# Reshaping a nanobody against ribosome hibernation promoting factor

Our starting design was a nanobody modeled against ribosome hibernation promoting factor from Lentisphaerota.

Target sequence: MEIIVSGRHFTVTNELKSHVEDKLNAILSDKHLKISSVRVVLSVEKNRSQAEIVVNGKNLSFEADHDAYDMYEAIDKTVLKIEHQLSKRVDKLQDHHKKDSKPVLAEEATEEAAD

Starting nanobody: EVQLVESGGGLVQPGGSLRLSCAASGRTLSRYNMAWFRQAPGQEREFVAGIEGSSGSTLYADSVRGRFTNSRDNSKNTLYLQMNSLRAEDTAVYYCAASFADLSDLEADADYVSYWGQGTLVTVSS

Modelled complex:
Amino acid sequence: MEIIVSGRHFTVTNELKSHVEDKLNAILSDKHLKISSVRVVLSVEKNRSQAEIVVNGKNLSFEADHDAYDMYEAIDKTVLKIEHQLSKRVDKLQDHHKKDSKPVLAEEATEEAAD
Amino acid sequence: EVQLVESGGGLVQPGGSLRLSCAASGRTLSRYNMAWFRQAPGQEREFVAGIEGSSGSTLYADSVRGRFTNSRDNSKNTLYLQMNSLRAEDTAVYYCAASFADLSDLEADADYVSYWGQGTLVTVSS
């Protein structure tokens, strides 16, 4: 998993880069998630900071952004939004696996047999 | 949240010196670019000096270059402005400021400042 951090209209410090990388590694470290790329764009417009994060992988894509006066807050809130989307994806996979373990074809076969 | 408190202002004669301090909360000096602005009566806030949080690189307004020195003590989380060879036109309220914006943007437009201190008055009068 490669995390690319770039800045628009400000210089990304090593501390800030490490902060965002640590937060993302903490939520994206599951080896069953096949993450191919993570792009982080940190920007400043007037007195507000924005963090935008795009996560791509096999059969998954997450995107979020947040703005605040504090860039660390913008990052933390954006990471939380990504984490919420990840949690929903995992819940769907568990529901899909639960669905797949039941004999769905009995229900579908009954409907198809009517035809 | 960032908190900034200036001190060290006062009355000084032309040619004199004064040192301003800005006490900052938390990790402000290492995380933000820091600057001093000033505002004379009837004028807009004007950039005086800035220092990058990560590198310590500085930028000075032309009107103060060679006379003012912006520095910091990270162990005390304090920003300093040493003002030498003071002139009557340096009379103003001096503000400490913090932002993620680059120093050149801060110099061009005070709207890039995210946090302001309350200010400290410097009067240069004979």

Numbering runs sequentially along each chain, without an antibody scheme. All structures and binding effects here were computed, and none has been tested experimentally.

The nanobody sat mostly against target loops. In CDR1, Arg27 and Arg31 formed salt bridges with the target's helical Glu15, and Tyr32 hydrogen-bonded to Asp70. In CDR2, Ser54 rested on the target's Thr13. CDR3 reached furthest: Phe100 lay against the target's Asp70, Met71 and Tyr72, Asp102 met Phe10 and Thr11, and the stretch from Asp109 to Ser114 engaged Val44, Lys46 and Asn47.

Each variant was compared with its parent, the best design up to that point.

## 1. Position 54

S54K, in CDR2, made a much poorer predicted binder. The serine had fitted against the target's Thr13, whereas the lysine variant could not be placed reliably. A long, charged side chain may simply lack room there.

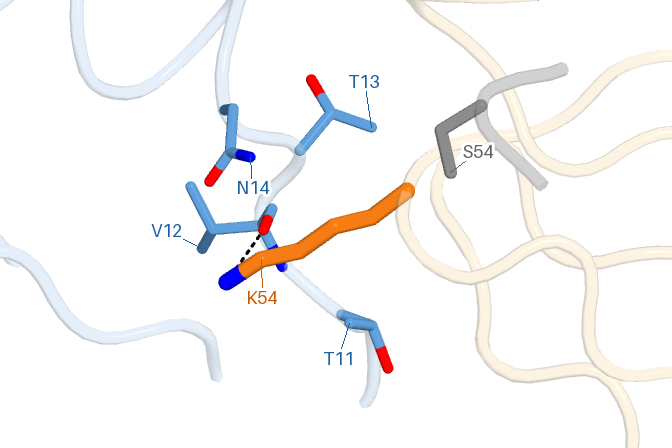
S54K near the target's Thr11 to Asn14, with the old side chain gray, the new one orange and target residues blue. These views use one predicted model apiece and draw its polar contacts as dashes; only those that persist from model to model count as bonds in the text.

## 2. Positions 30, 111 and 115

With S30N/D111E/Y115F, computed binding went up. In CDR1, Asn30 only grazed the target's Glu15, as serine had. In CDR3, the longer Glu111 kept its backbone hydrogen bond to the target's Asn47 and added a salt bridge to Lys46, while Phe115 settled against Tyr69 and Asp70, which tyrosine had merely brushed. This comparison could not apportion the credit. All three replacements were carried forward.

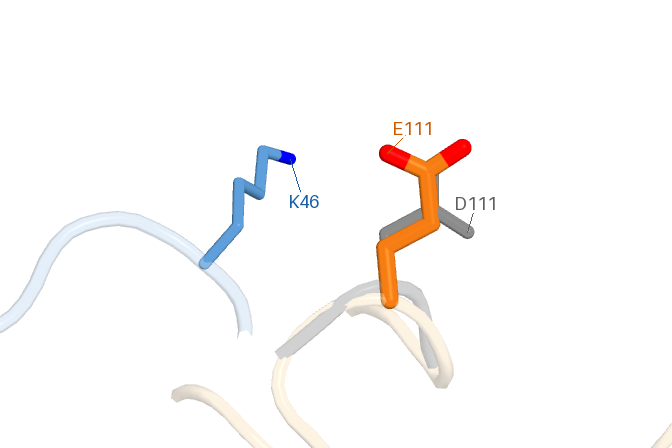
D111E beside the target's Lys46.

## 3. Position 111

Reversing one of them, E111D, left predicted affinity essentially unchanged. The salt bridge to the target's Lys46 disappeared, but the backbone bond to Asn47 remained. That bridge apparently contributed little, pointing to the other replacements for the previous gain. The parent kept Glu111.

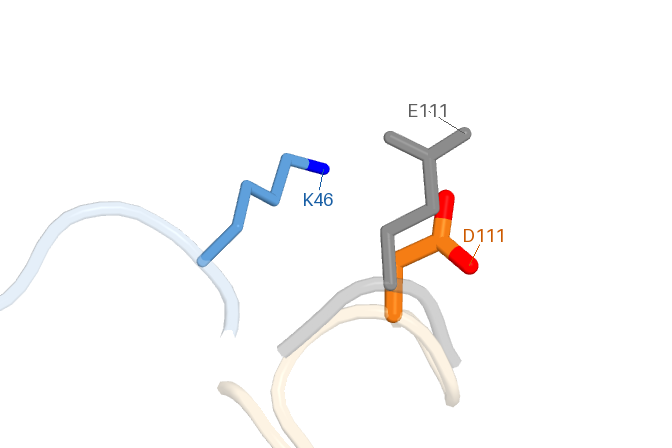
E111D with the target's Lys46.

## 4. Position 102

Predicted affinity increased with D102Y, in CDR3. Aspartate had hydrogen-bonded to the side chain and backbone of the target's Thr11. Tyrosine instead lay against His9 and Phe10 and bonded to the Phe10 backbone. Nearby, the binder's Phe100 traded contact with Asp70 for Phe10. An aromatic ring with a polar tip plausibly suited this ring-rich loop. This variant became the parent.

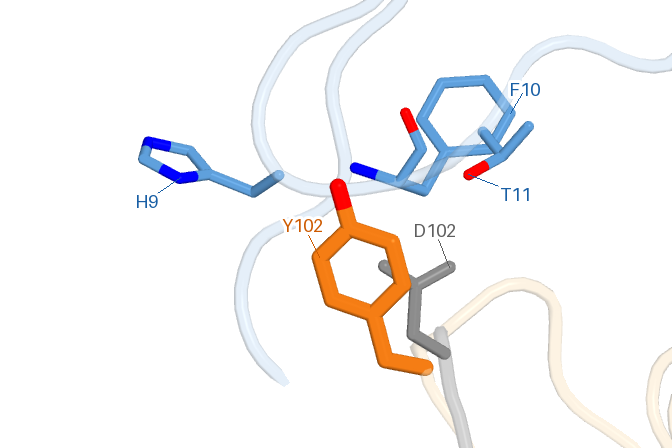
D102Y beside the target's His9, Phe10 and Thr11.

## 5. Positions 102, 109 and 112

Y102L/D109Q/Y112I sent computed binding sharply down. These CDR3 replacements removed the ring facing the target's His9 and Phe10, along with the charge and the ring that met Lys46. No trustworthy arrangement of the complex emerged, so we could not single out a cause.

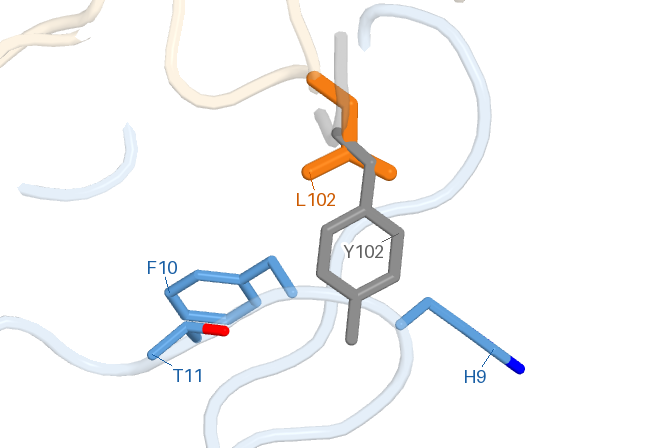
Y102L near the target's His9, Phe10 and Thr11.

## 6. Position 112

Y112W, also in CDR3, was a far poorer predicted binder. Tyrosine had leaned on the target's Lys46, and tryptophan spread across Val44, Glu45 and Lys46. The wider contact does not explain the loss, although the bulkier ring may have been awkward to accommodate. Touching more of the target need not improve a design.

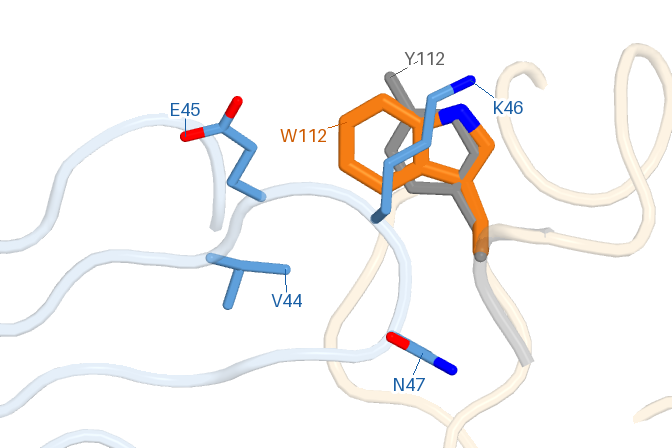
Y112W alongside the target's Val44 to Asn47.

## 7. Position 101

For A101H, predicted affinity decreased steeply. This CDR3 alanine had only skimmed the target's Val44, yet histidine left the binder's placement uncertain. A lightly touching residue may still occupy a space too tight for a ring.

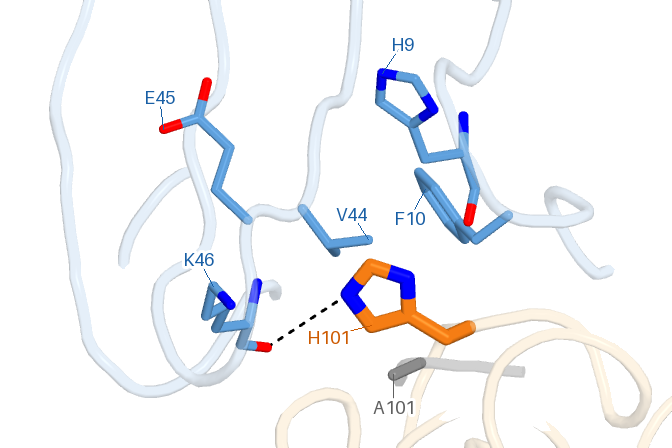
A101H among the target's His9, Phe10, Val44, Glu45 and Lys46.

## 8. Positions 27, 31 and 115

Computed binding fell heavily with R27K/R31P/F115N. Both CDR1 arginines had paired with the target's Glu15, Arg31 had also contacted Tyr72, and Phe115 had covered Tyr69 and Asp70. The variant yielded no dependable complex. Proline could have distorted CDR1, but the shorter lysine or the lost ring might also have mattered.

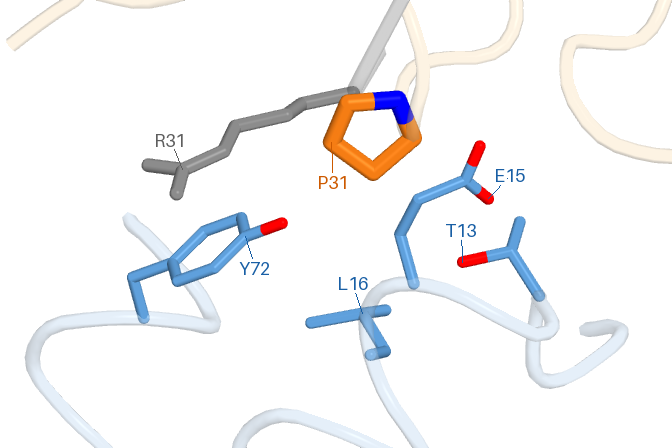
R31P near the target's Thr13, Glu15, Leu16 and Tyr72.

## 9. Position 111

E111N made no appreciable difference to predicted affinity. In this parent, Glu111 no longer bridged to the target's Lys46, and asparagine preserved the backbone bond to Asn47. A main-chain interaction would explain why glutamate, aspartate and asparagine served about equally. We stayed with the parent.

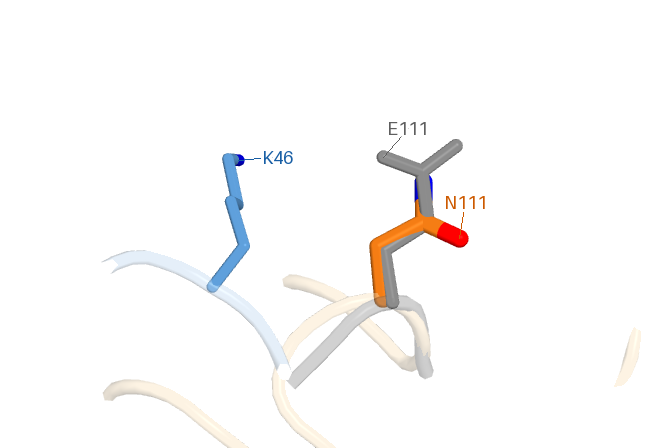
E111N next to the target's Lys46.

## 10. Position 28

T28D, in CDR1, gave a better predicted binder. Neither threonine nor aspartate made lasting contact with the target, but the neighboring Arg27 left the target's Glu15 to form a salt bridge with Asp70 and lie against Tyr72. Meanwhile, the binder's Phe100 lost contact with Phe10, and its framework Glu1 approached the like-charged Glu73. The benefit was probably indirect, perhaps through repositioning Arg27. Asp28 was carried forward.

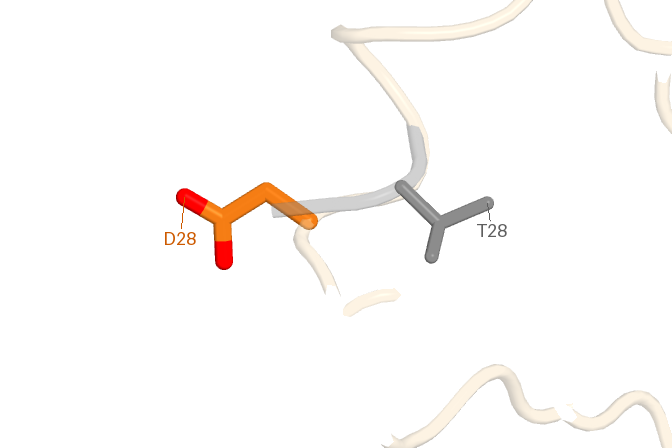
T28D, with no target residue close enough to be drawn.

## 11. Positions 109, 112 and 114

The CDR3 variant D109E/Y112I/S114G showed a large decrease in predicted affinity. In the parent, Asp109 and Tyr112 had held the target's Lys46, while Ser114 had bonded to the backbones of Asn47 and Tyr69. The variant's position could not be established. Both variants containing Ile112 had now fared badly, though neither isolated it.

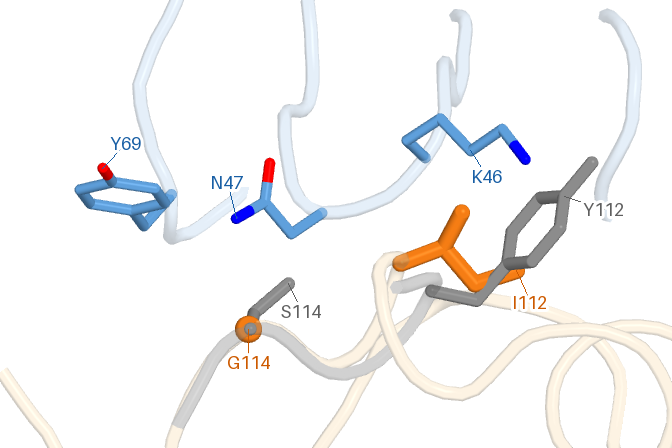
S114G and Y112I laid onto the earlier design's pose, near the target's Lys46, Asn47 and Tyr69.

## 12. Positions 55, 111 and 115

S55T/E111D/F115Y lowered computed binding. Position 55, in CDR2, had no persistent target contact with either side chain, and Asp111 retained the backbone bond to the target's Asn47. Tyr115, however, only brushed Tyr69 and Asp70, making it the likeliest cause.

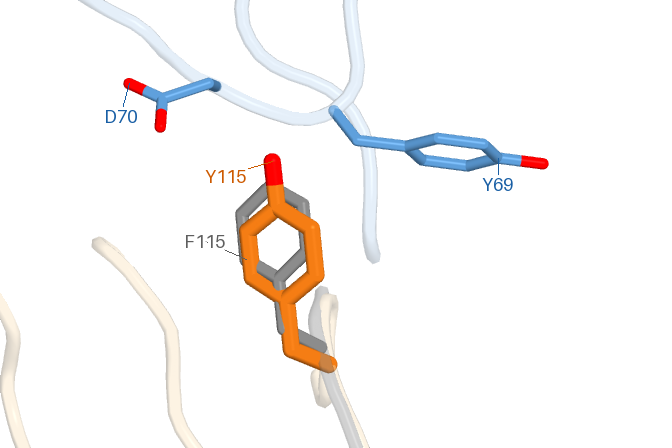
F115Y, from the triple variant, beside the target's Tyr69 and Asp70.

## 13. Position 115

F115Y alone was a poorer predicted binder. Phenylalanine had rested on the target's Tyr69 and Asp70, whereas tyrosine kept only Asp70. The extra hydroxyl seemingly hindered the ring from seating, which supports a role for Phe115 in the second variant's gain.

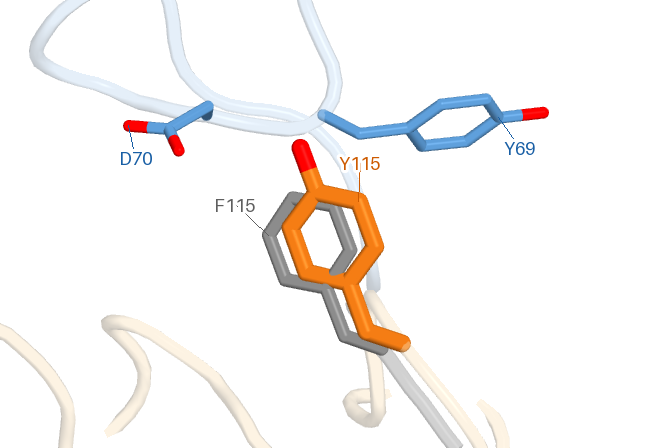
The single replacement F115Y with the target's Tyr69 and Asp70.

## 14. Positions 27, 102 and 115

Predicted affinity decreased greatly with R27I/Y102Q/F115H. Ile27 lost arginine's contacts with the target's Asp70 and Tyr72. Gln102 abandoned His9 and Phe10 for a glancing touch on Thr11, and His115 retained only Tyr69. The binder's Ser114 also lost its bond to the Tyr69 backbone. Any of these losses could have contributed.

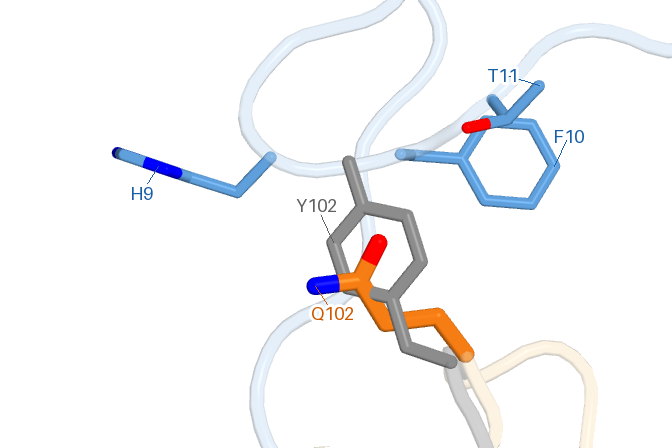
Y102Q near the target's His9, Phe10 and Thr11.

## 15. Positions 100, 102 and 111

With F100N/Y102W/E111R, computed binding went down a long way. Asn100 touched the target's Phe10 and bonded to Ser49 and the Met71 backbone, but gave up phenylalanine's broad contact from Asp70 to Tyr72. Trp102 stayed against His9 and Phe10, its hydrogen bond moving to Thr11. Arg111 kept the Asn47 bond but placed positive charge near Lys46, while the binder's Asp105 gained a bond to His9. The new hydrogen bonds apparently could not offset the combined costs, perhaps lost packing and charge repulsion.

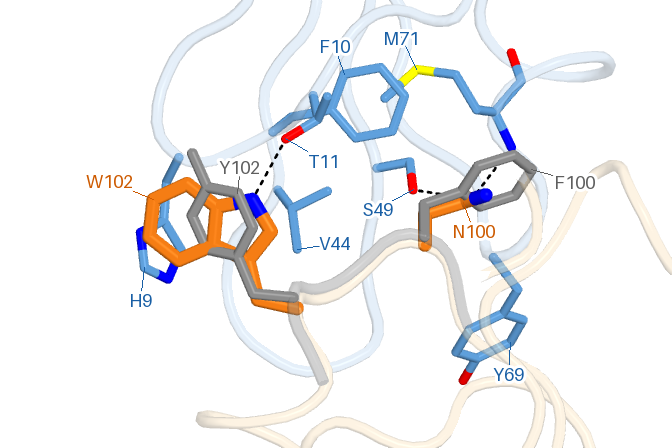
F100N and Y102W among the target's His9, Phe10, Thr11, Val44, Ser49, Tyr69 and Met71.

## The resulting design

The best design was variant 10, carrying T28D/S30N/D102Y/D111E/Y115F. It was a far better predicted binder than the start, with a confidently modeled interface.

Final nanobody: EVQLVESGGGLVQPGGSLRLSCAASGRDLNRYNMAWFRQAPGQEREFVAGIEGSSGSTLYADSVRGRFTNSRDNSKNTLYLQMNSLRAEDTAVYYCAASFAYLSDLEADAEYVSFWGQGTLVTVSS

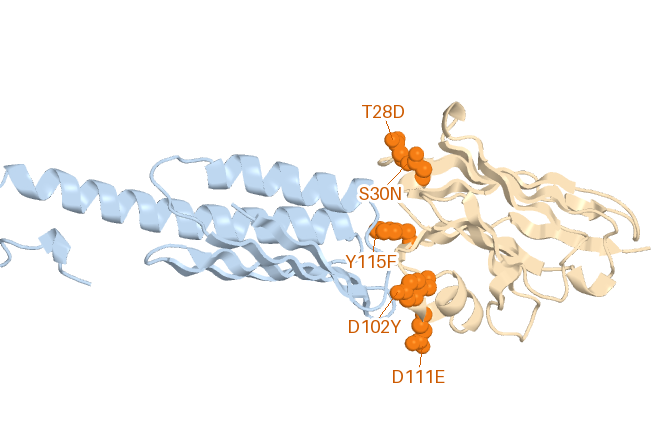
The final complex, with the target pale blue, the binder pale orange and side chains that differ from the start as orange spheres.

## What this target wants

The predictions favored aromatic side chains against the target's loops, most clearly binder Tyr102 at His9 and Phe10, and Phe115 at Tyr69 and Asp70. Binder Phe100 covered Asp70 to Tyr72, supported by Arg27, Arg31 and Tyr32, although none of these was replaced alone. Aspartate was preferred to threonine at binder position 28, without lasting target contact.

Around the target's Lys46 and Asn47, the favored binder offered Asp109, Tyr112 and hydrogen bonds from Ser114 and the backbone of position 111, where acidic or amide side chains did equally well.

The predictions argued against enlarging the binder's Ser54 to lysine, Ala101 to histidine or Tyr112 to tryptophan, and against adding a hydroxyl to Phe115. Positive charge beside the target's Lys46 also looked unfavorable, though it was tried only in combination.